Engineer: Which surface of the bacterial small ribosomal subunit protein bS20 does this nanobody cover?

Analyst: It covers one face of a helix and the short loop that follows it. The structures and outcomes here are all model predictions, with no binding measurements behind them.

Engineer: The target sequence is MPNIRSAEKQLRASRRKAERNKAAISRIKTETKKFLMYLNAKDVNSAKTQISLVSSLLDKAAKKNIIHSNTASRKKSRLMKKLSLVESQSSATQA

The starting nanobody is DVQLQESGGGLVQAGGSLRLSCAASGSISSFRLVGWWRQAPGKEREFVARINSSGSIFLADSVKGRFTISIDSAENTLALQMNRLKPEDTAVYYCFAIDDDFYWGQGTQVTVSS

Co-folded model of the target and the binder:
């Protein structure tokens, strides 16, 4: 019955992987909230910097199979759309 | 961890003025962005004003020309001077800040009676 010790090692490894995945997802959530806060506060330059960070985190998570690559692509596209909308509104109103 | 504490709220008649202050446990001028949001009863939080790390100021259209936002580096505080207050300015006003994380204060009540 070697499976009990092997199962315990697999459980510990699975828990460590789950903790790393949870941390990656939590960071994506936090950095995405910052982006939205910058955008709502009309700080377009800070939002541009922040979306680059969020995009990188999404790409890394997709490479690690924490999220599906289609999920990462769709989220990046939605965030970029929000940024573009605010940029066009800011240009129109600040003339 | 940064802590934000608002003060200066209260009851004021329409047309009156109030000055809100936000004290930070860290250096207020080192944040990437600091500012004010407000939440009226039954409404979502609404952006009011902010200063970013370059000193750029932005005010919501609803308060432009009536509110002024500033940093007092000597007192390490963020201020919101509110003039010509209207009943529709009645809300809980929240200080917020962004750097490595983002932070909210507890809020201070501003009530403008007609």
């Amino acid at each position: 019955m070697p499976n009990i010790r092997s199962a315990e090692k697999q459980l510990r490894a699975s828990r460590r992987k789950a903790e790393r995945n949870k941390a990656a997802i939590s960071r994506i959530k936090t950095e995405t909230k910052k982006f939205l806060m910058y955008l709502n506060a009309k700080d377009v330059n800070s939002a541009k910097t922040q979306i680059s960070l969020v995009s990188s985190l999404l790409d890394k998570a997709a490479k690690k199979n924490i999220i599906h690559s289609n999920t990462a692509s769709r989220k990046k596209s939605r965030l970029m759309k929000k940024l573009s909308l605010v940029e066009s509104q800011s240009s129109a109103t600040q003339a | 961890d940064v802590q934000l504490q608002e003060s200066g709220g209260g009851l004021v008649q329409a047309g009156g003025s109030l000055r809100l202050s936000c004290a930070a446990s860290g250096s207020i001028s080192s944040f990437r962005l600091v500012g004010w949001w407000r939440q009226a009863p039954g409404k979502e939080r609404e952006f009011v004003a902010r200063i970013n790390s370059s000193g750029s100021i932005f005010l919501a259209d609803s308060v432009k020309g009536r509110f002024t936002i500033s940093i007092d580096s000597a007192e390490n505080t963020l201020a919101l001077q509110m003039n010509r207050l209207k009943p529709e300015d009645t809300a809980v006003y929240y200080c917020f800040a962004i750097d490595d994380d983002f932070y909210w204060g507890q809020g201070t009540q501003v009530t403008v009676s007609s």

Numbering each chain sequentially, how do they meet?

Analyst: The nanobody's CDR3 lies against Lys33, Lys34, Met37 and Tyr38 on the target helix, and its framework meets Met37, Asn40 and Ala41. CDR1 touches Tyr38, Ala41 and Asp43, while CDR2 covers Ala41 and the loop residues Lys42 and Asp43.

Engineer: What does F102M do in CDR3?

Analyst: It is expected to enhance affinity greatly. Phe102 rests on the target's Lys33, whereas methionine reaches Lys34 too. In the binder's framework, Trp37 trades packing on Asn40 for a hydrogen bond to it and gains contact with Ala41, while Phe47 picks up Asn40. A slimmer, flexible side chain may let the whole face settle better. This variant becomes the working design.

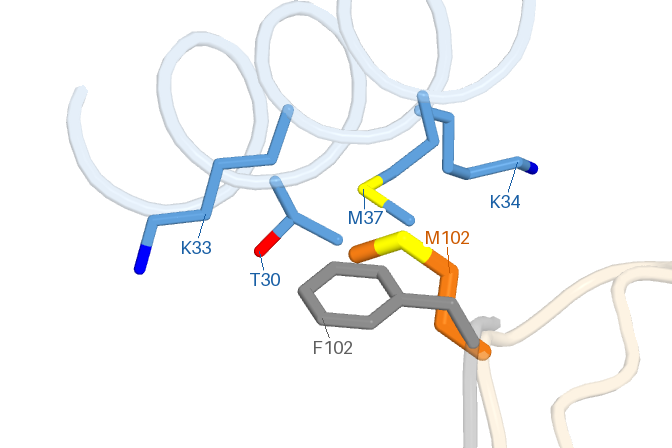
F102M beside target Lys33, Lys34 and Met37, with the old side chain gray, the new one orange and target residues blue. Only one of the repeated predictions is pictured each time, with dashes for its possible hydrogen bonds; the text follows the consensus of the predictions, so the two can differ.

Engineer: And R50K with F58P, in CDR2?

Analyst: The modelled interface deteriorates sharply, and no reliable pose emerges. Binder Arg50 normally hydrogen-bonds to the backbone of target Ala41 and Lys42, and Phe58 leans on Lys42. Lysine lacks arginine's broad array of donors, and proline may distort the strand, so either could be responsible.

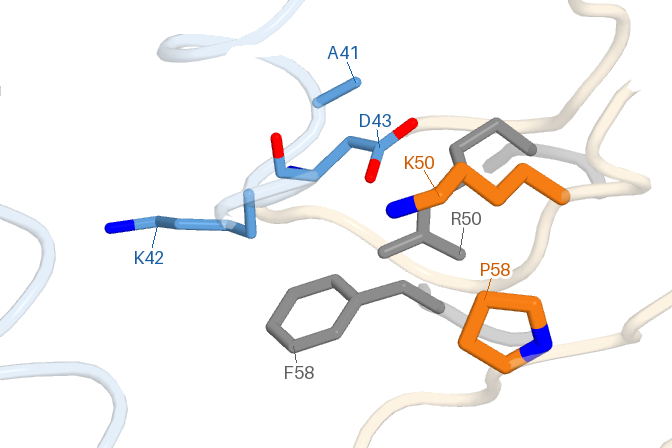
R50K and F58P with target Ala41, Lys42 and Asp43.

Engineer: What about R32P in CDR1?

Analyst: A large reduction in affinity is expected, again without a dependable pose. Binder Arg32 only grazes the target's Tyr38 and Ser46, so losing those contacts seems too little to explain it. Proline's constrained backbone may instead reshape CDR1.

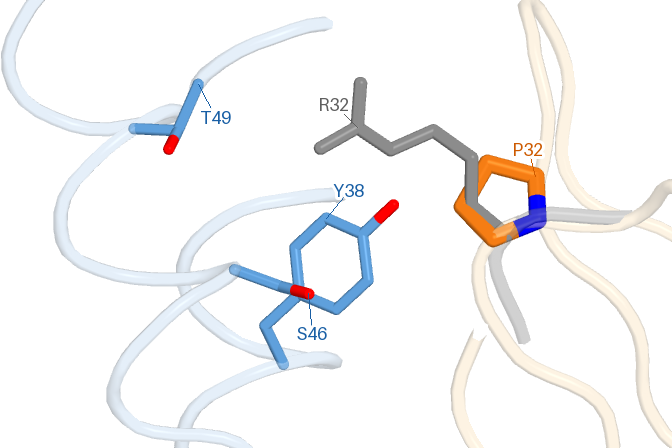
R32P with target Tyr38, Ser46 and Thr49.

Engineer: How does D99H fare in CDR3?

Analyst: Predicted affinity is essentially unchanged. Binder Asp99 makes a backbone hydrogen bond to the target's Lys34, while histidine has no consistent contact. Neither that bond nor the negative charge appears essential. The working design keeps aspartate.

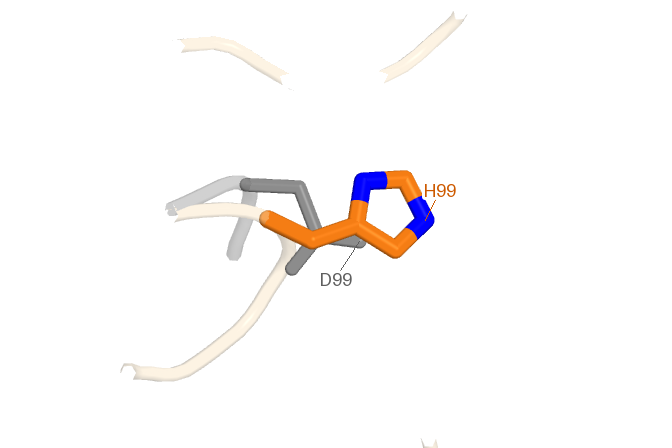
D99H, with no target residue near enough to be drawn.

Engineer: Does F58Y change anything in CDR2?

Analyst: The modelled interface holds about level. Both rings lie against the target's Lys42, and tyrosine's hydroxyl adds no new interaction. Phenylalanine stays.

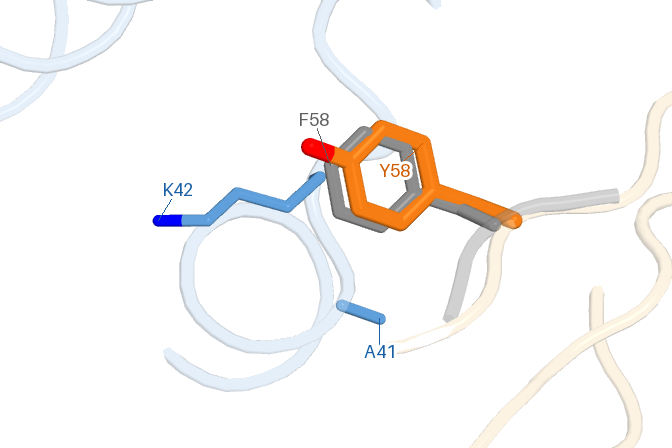
F58Y with target Ala41 and Lys42.

Engineer: Suppose R50H in CDR2 is paired with D99Q in CDR3?

Analyst: That is expected to reduce affinity severely. Binder His50 still touches target Ala41 and Asp43 but loses arginine's hydrogen bonds to the backbone, and Gln99 only brushes Lys34. The binder's Phe58 gains Ala41, but its Trp37 loses Asn40 and Ala41, and its Ile98 loses Tyr38. Since position 99 tolerates histidine, I suspect the shorter reach at 50, though the edits are not separated.

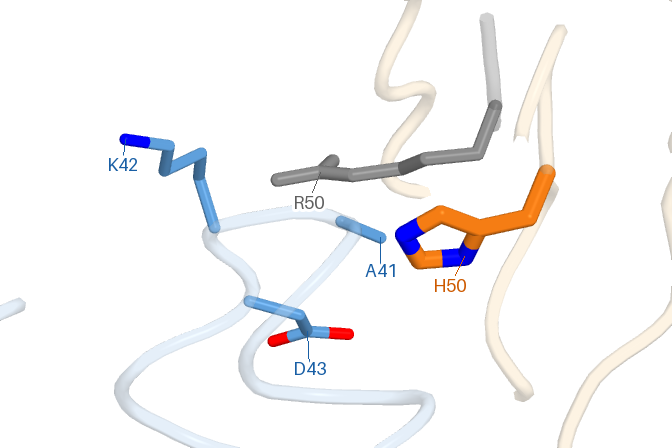
R50H with target Ala41, Lys42 and Asp43.

Engineer: What follows from F58L in CDR2 with F96I in CDR3?

Analyst: The modelled interface deteriorates. The new side chains keep their target partners, Leu58 on Lys42 and Ile96 on Met37, and binder Arg32 settles against Tyr38 and Ser46. However, the target's Asp43 loses both its packing with Arg50 and a hydrogen bond from Asn52 in CDR2. That looser hold on the loop may explain the decline, but it cannot be assigned to one edit.

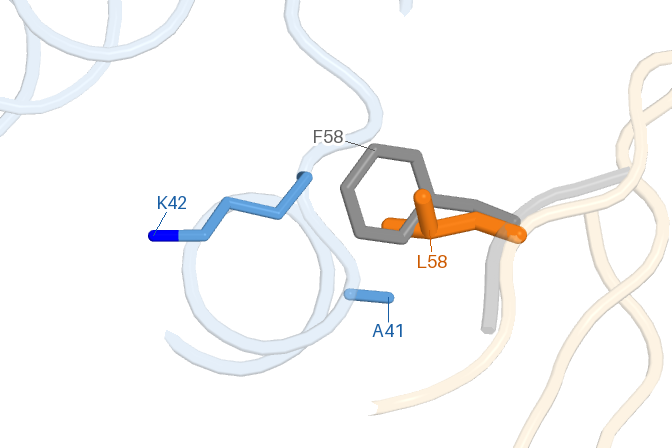
F58L with target Ala41 and Lys42.

Engineer: And lengthening a CDR3 side chain with D100E?

Analyst: Affinity is expected to stay much the same. Aspartate and glutamate both hydrogen-bond to the target's Lys34 through their backbone, which an extra side-chain carbon leaves intact. The edit is not carried forward.

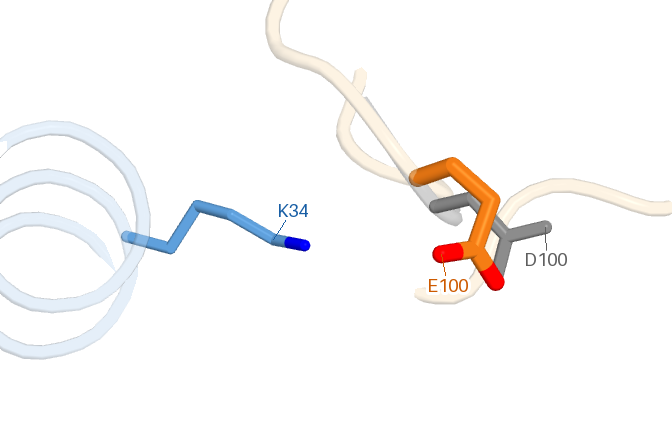
D100E with target Lys34.

Engineer: What happens with F96V and D99G together in CDR3?

Analyst: The pair is expected to enhance affinity. Binder Val96 scarcely reaches the target's Met37, where phenylalanine made firm contact, and Gly99 keeps the backbone bond to Lys34. Meanwhile, the binder's Ile98 adds packing on Met37, and its Arg32 on Tyr38 and Ser46. Less bulk or a more flexible loop may help CDR3 seat itself, though neither edit can take the credit alone. Both join F102M in the working design.

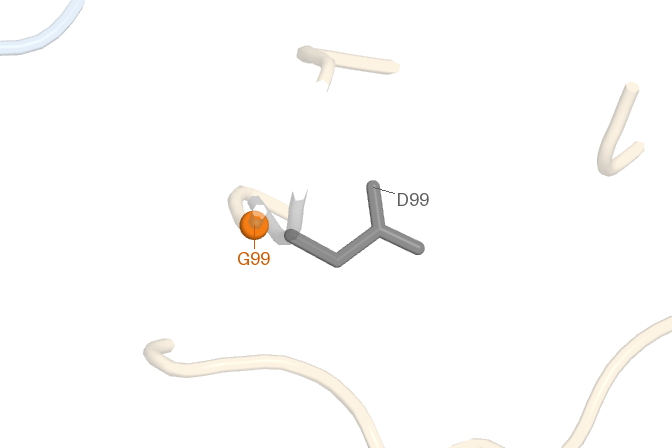
D99G, with no target residue close enough to appear.

Engineer: How about L33R in CDR1?

Analyst: The modelled interface deteriorates badly, leaving no trustworthy pose. Binder Leu33 fits against the target's Tyr38 and Asp43. Arginine could in principle pair with that aspartate, but a long, charged chain probably suits the space less well than compact leucine.

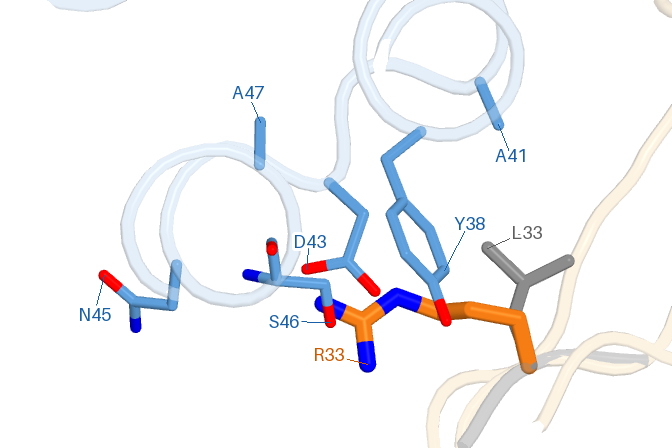
L33R, laid onto the earlier design's pose, with target Tyr38, Ala41, Asp43 and Ser46.

Engineer: And L33G in CDR1 with I98V in CDR3?

Analyst: Expected affinity drops steeply, and the binder's placement becomes uncertain. Glycine removes the side chain that meets target Tyr38 and Asp43, while valine shortens the one spanning Lys34, Met37 and Tyr38. Thinning both supports for Tyr38 may be the cause, with each edit's share unknown.

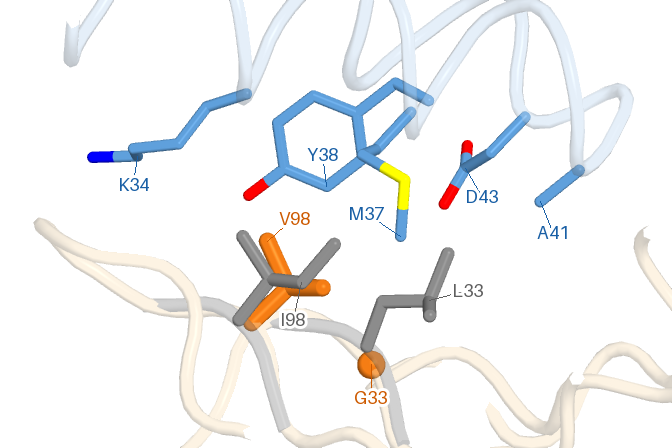
I98V and L33G, laid onto the earlier design's pose, with target Lys34, Met37, Tyr38 and Asp43.

Engineer: What does F58Q in CDR2 do alongside I98F in CDR3?

Analyst: Together they are expected to reduce affinity substantially. Binder Gln58 still touches the target's Lys42, but Asn52 loses its hydrogen bond to Asp43. Phe98 keeps Met37 and Tyr38 while giving up Lys34. A ring may fit poorly at 98, be missed at 58, or both.

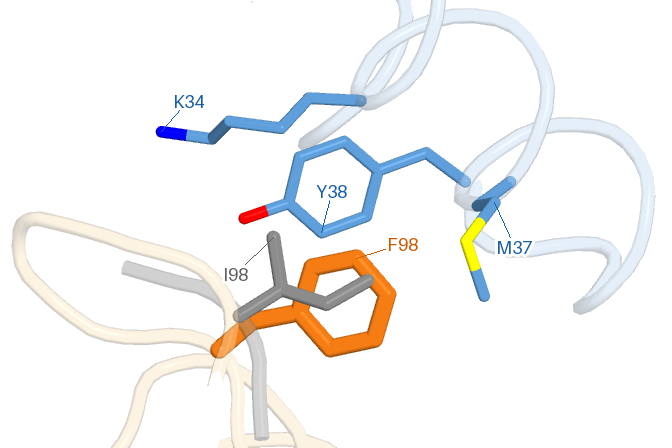
I98F with target Lys34, Met37 and Tyr38.

Engineer: And I98N by itself?

Analyst: Here the modelled interface deteriorates, although asparagine touches the same target residues as isoleucine: Lys34, Met37 and Tyr38. Met37 also gains contact with binder Leu33 and loses it with Trp104. A polar amide is probably a poor match for the largely nonpolar surface these side chains offer.

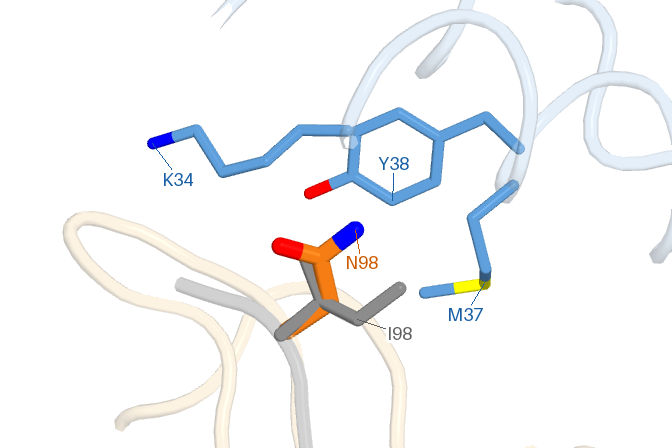
I98N with target Lys34, Met37 and Tyr38.

Engineer: How does R32K compare in CDR1?

Analyst: No appreciable change in affinity is expected. Lysine lies against the target's Tyr38 and Ser46 as arginine does, suggesting that either long, flexible chain serves. Arginine remains in the working design.

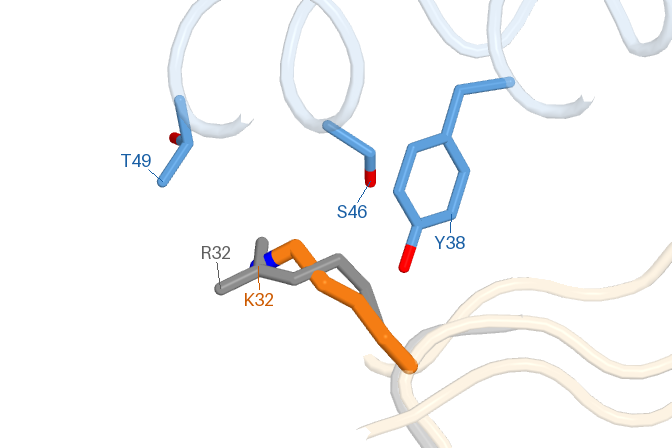
R32K with target Tyr38, Ser46 and Thr49.

Engineer: What if D100L removes a charge from CDR3?

Analyst: The modelled interface is about as good as before. Leucine preserves the backbone hydrogen bond to the target's Lys34, so an acidic side chain seems unnecessary even beside that lysine. The edit is left out.

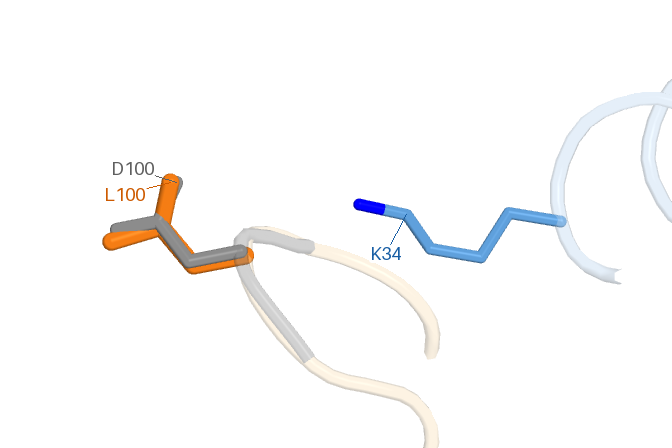
D100L with target Lys34.

Engineer: And F58Y, now that the working design carries Val96 and Gly99?

Analyst: Predicted affinity again hardly moves. Tyrosine rests on the target's Lys42 just as phenylalanine does, so the rings look interchangeable in both settings. Phe58 is retained.

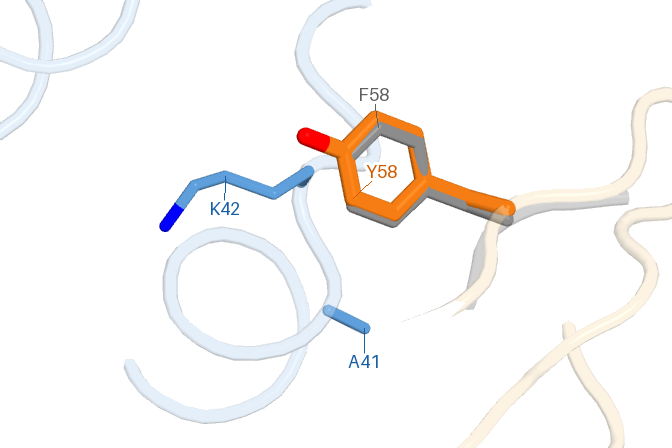
F58Y beside target Ala41 and Lys42.

Engineer: What comes of L33F in CDR1 with I98V in CDR3?

Analyst: The modelled interface deteriorates markedly. Binder Phe33 keeps the target's Tyr38 but exchanges Asp43 for Ala41. Val98 holds only Tyr38, losing Lys34 and Met37. Both positions shed contacts, so this variant alone cannot say which matters more.

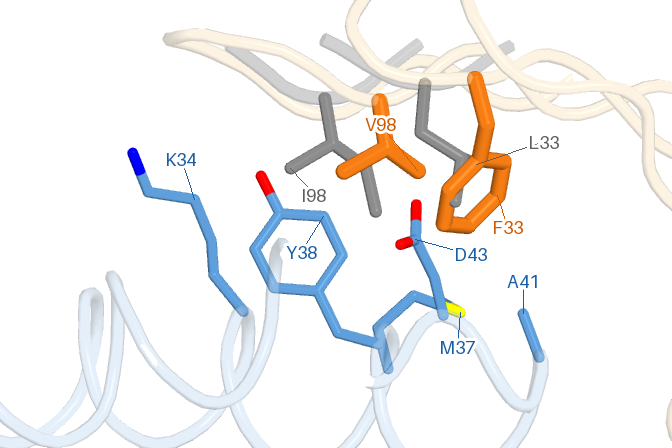
L33F and I98V with target Lys34, Met37, Tyr38, Ala41 and Asp43.

Engineer: Then what does L33F do alone?

Analyst: It too is expected to reduce affinity greatly. The ring makes the same switch from target Asp43 to Ala41, and added packing of binder Trp37 on Asn40 does not compensate. L33F is therefore enough for a large loss, leaving the cost of I98V unresolved. The site seems to need leucine's shape as well as its nonpolar character.

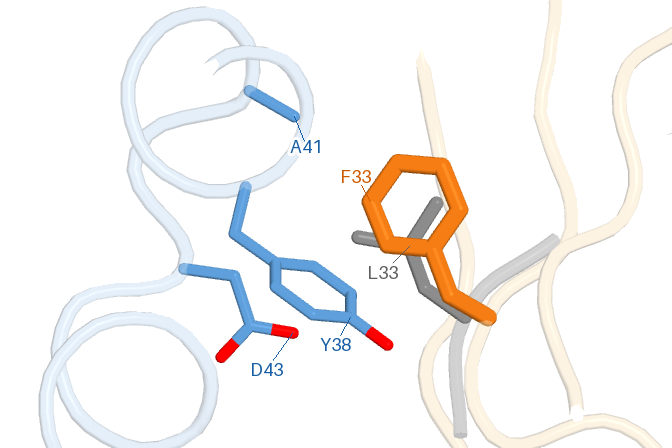
L33F with target Tyr38, Ala41 and Asp43.

Engineer: How about F58L in CDR2 with M102W in CDR3?

Analyst: The modelled interface deteriorates heavily. Binder Trp102 adds the target's Lys34 to methionine's contacts with Lys33 and Met37, and Leu58 stays on Lys42. Yet Asp43 loses its contact with Arg50 and its bond to Asn52, as in the other variant containing F58L. That recurrence casts suspicion on leucine, though tryptophan's bulk may contribute as well.

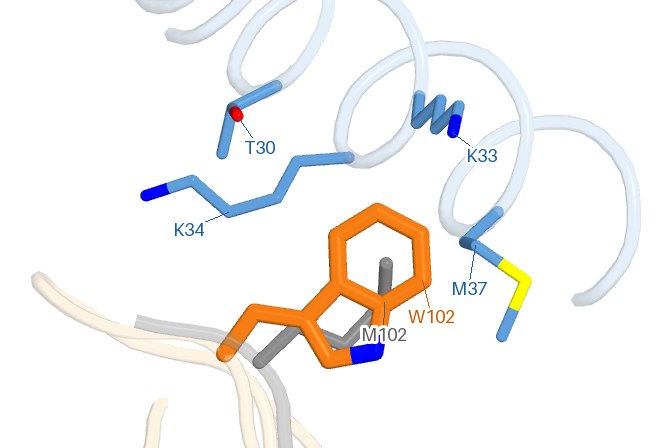
M102W with target Lys33, Lys34 and Met37.

Engineer: Which design comes out best overall?

Analyst: The one carrying F96V, D99G and F102M. It is expected to bind far more strongly than the starting nanobody, and its interface is confidently predicted.

Its sequence is DVQLQESGGGLVQAGGSLRLSCAASGSISSFRLVGWWRQAPGKEREFVARINSSGSIFLADSVKGRFTISIDSAENTLALQMNRLKPEDTAVYYCVAIGDDMYWGQGTQVTVSS

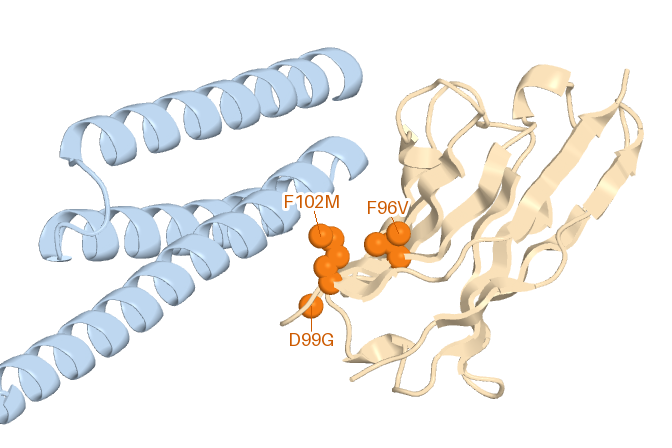
The final complex, with the target pale blue, the binder pale orange and side chains that differ from the start as orange spheres.

Engineer: So what does this target want from a binder?

Analyst: Along the helix, the predictions favor nonpolar side chains of moderate size: binder Leu33 against target Tyr38 and Asp43, Ile98 across Lys34, Met37 and Tyr38, and flexible Met102 on Lys33 and Met37. Val96 and Gly99 are favored as a pair. The binder's framework completes the patch, with Trp37 and Phe47 at Asn40 and Ala41, and Trp104 on Met37.

At the target's loop, they favor binder Arg50 bonding to the backbone of Ala41 and Lys42, Asn52 bonding to Asp43, and an aromatic ring at 58 on Lys42, although the evidence for Arg50 and for needing a ring comes from paired edits. Binder position 32 accepts arginine or lysine, and position 100 is permissive because it acts through its backbone.

The predictions argue against proline at binder position 32, arginine or phenylalanine at 33, asparagine at 98 and phenylalanine at 102, and against edits that loosen the hold on the target's Asp43.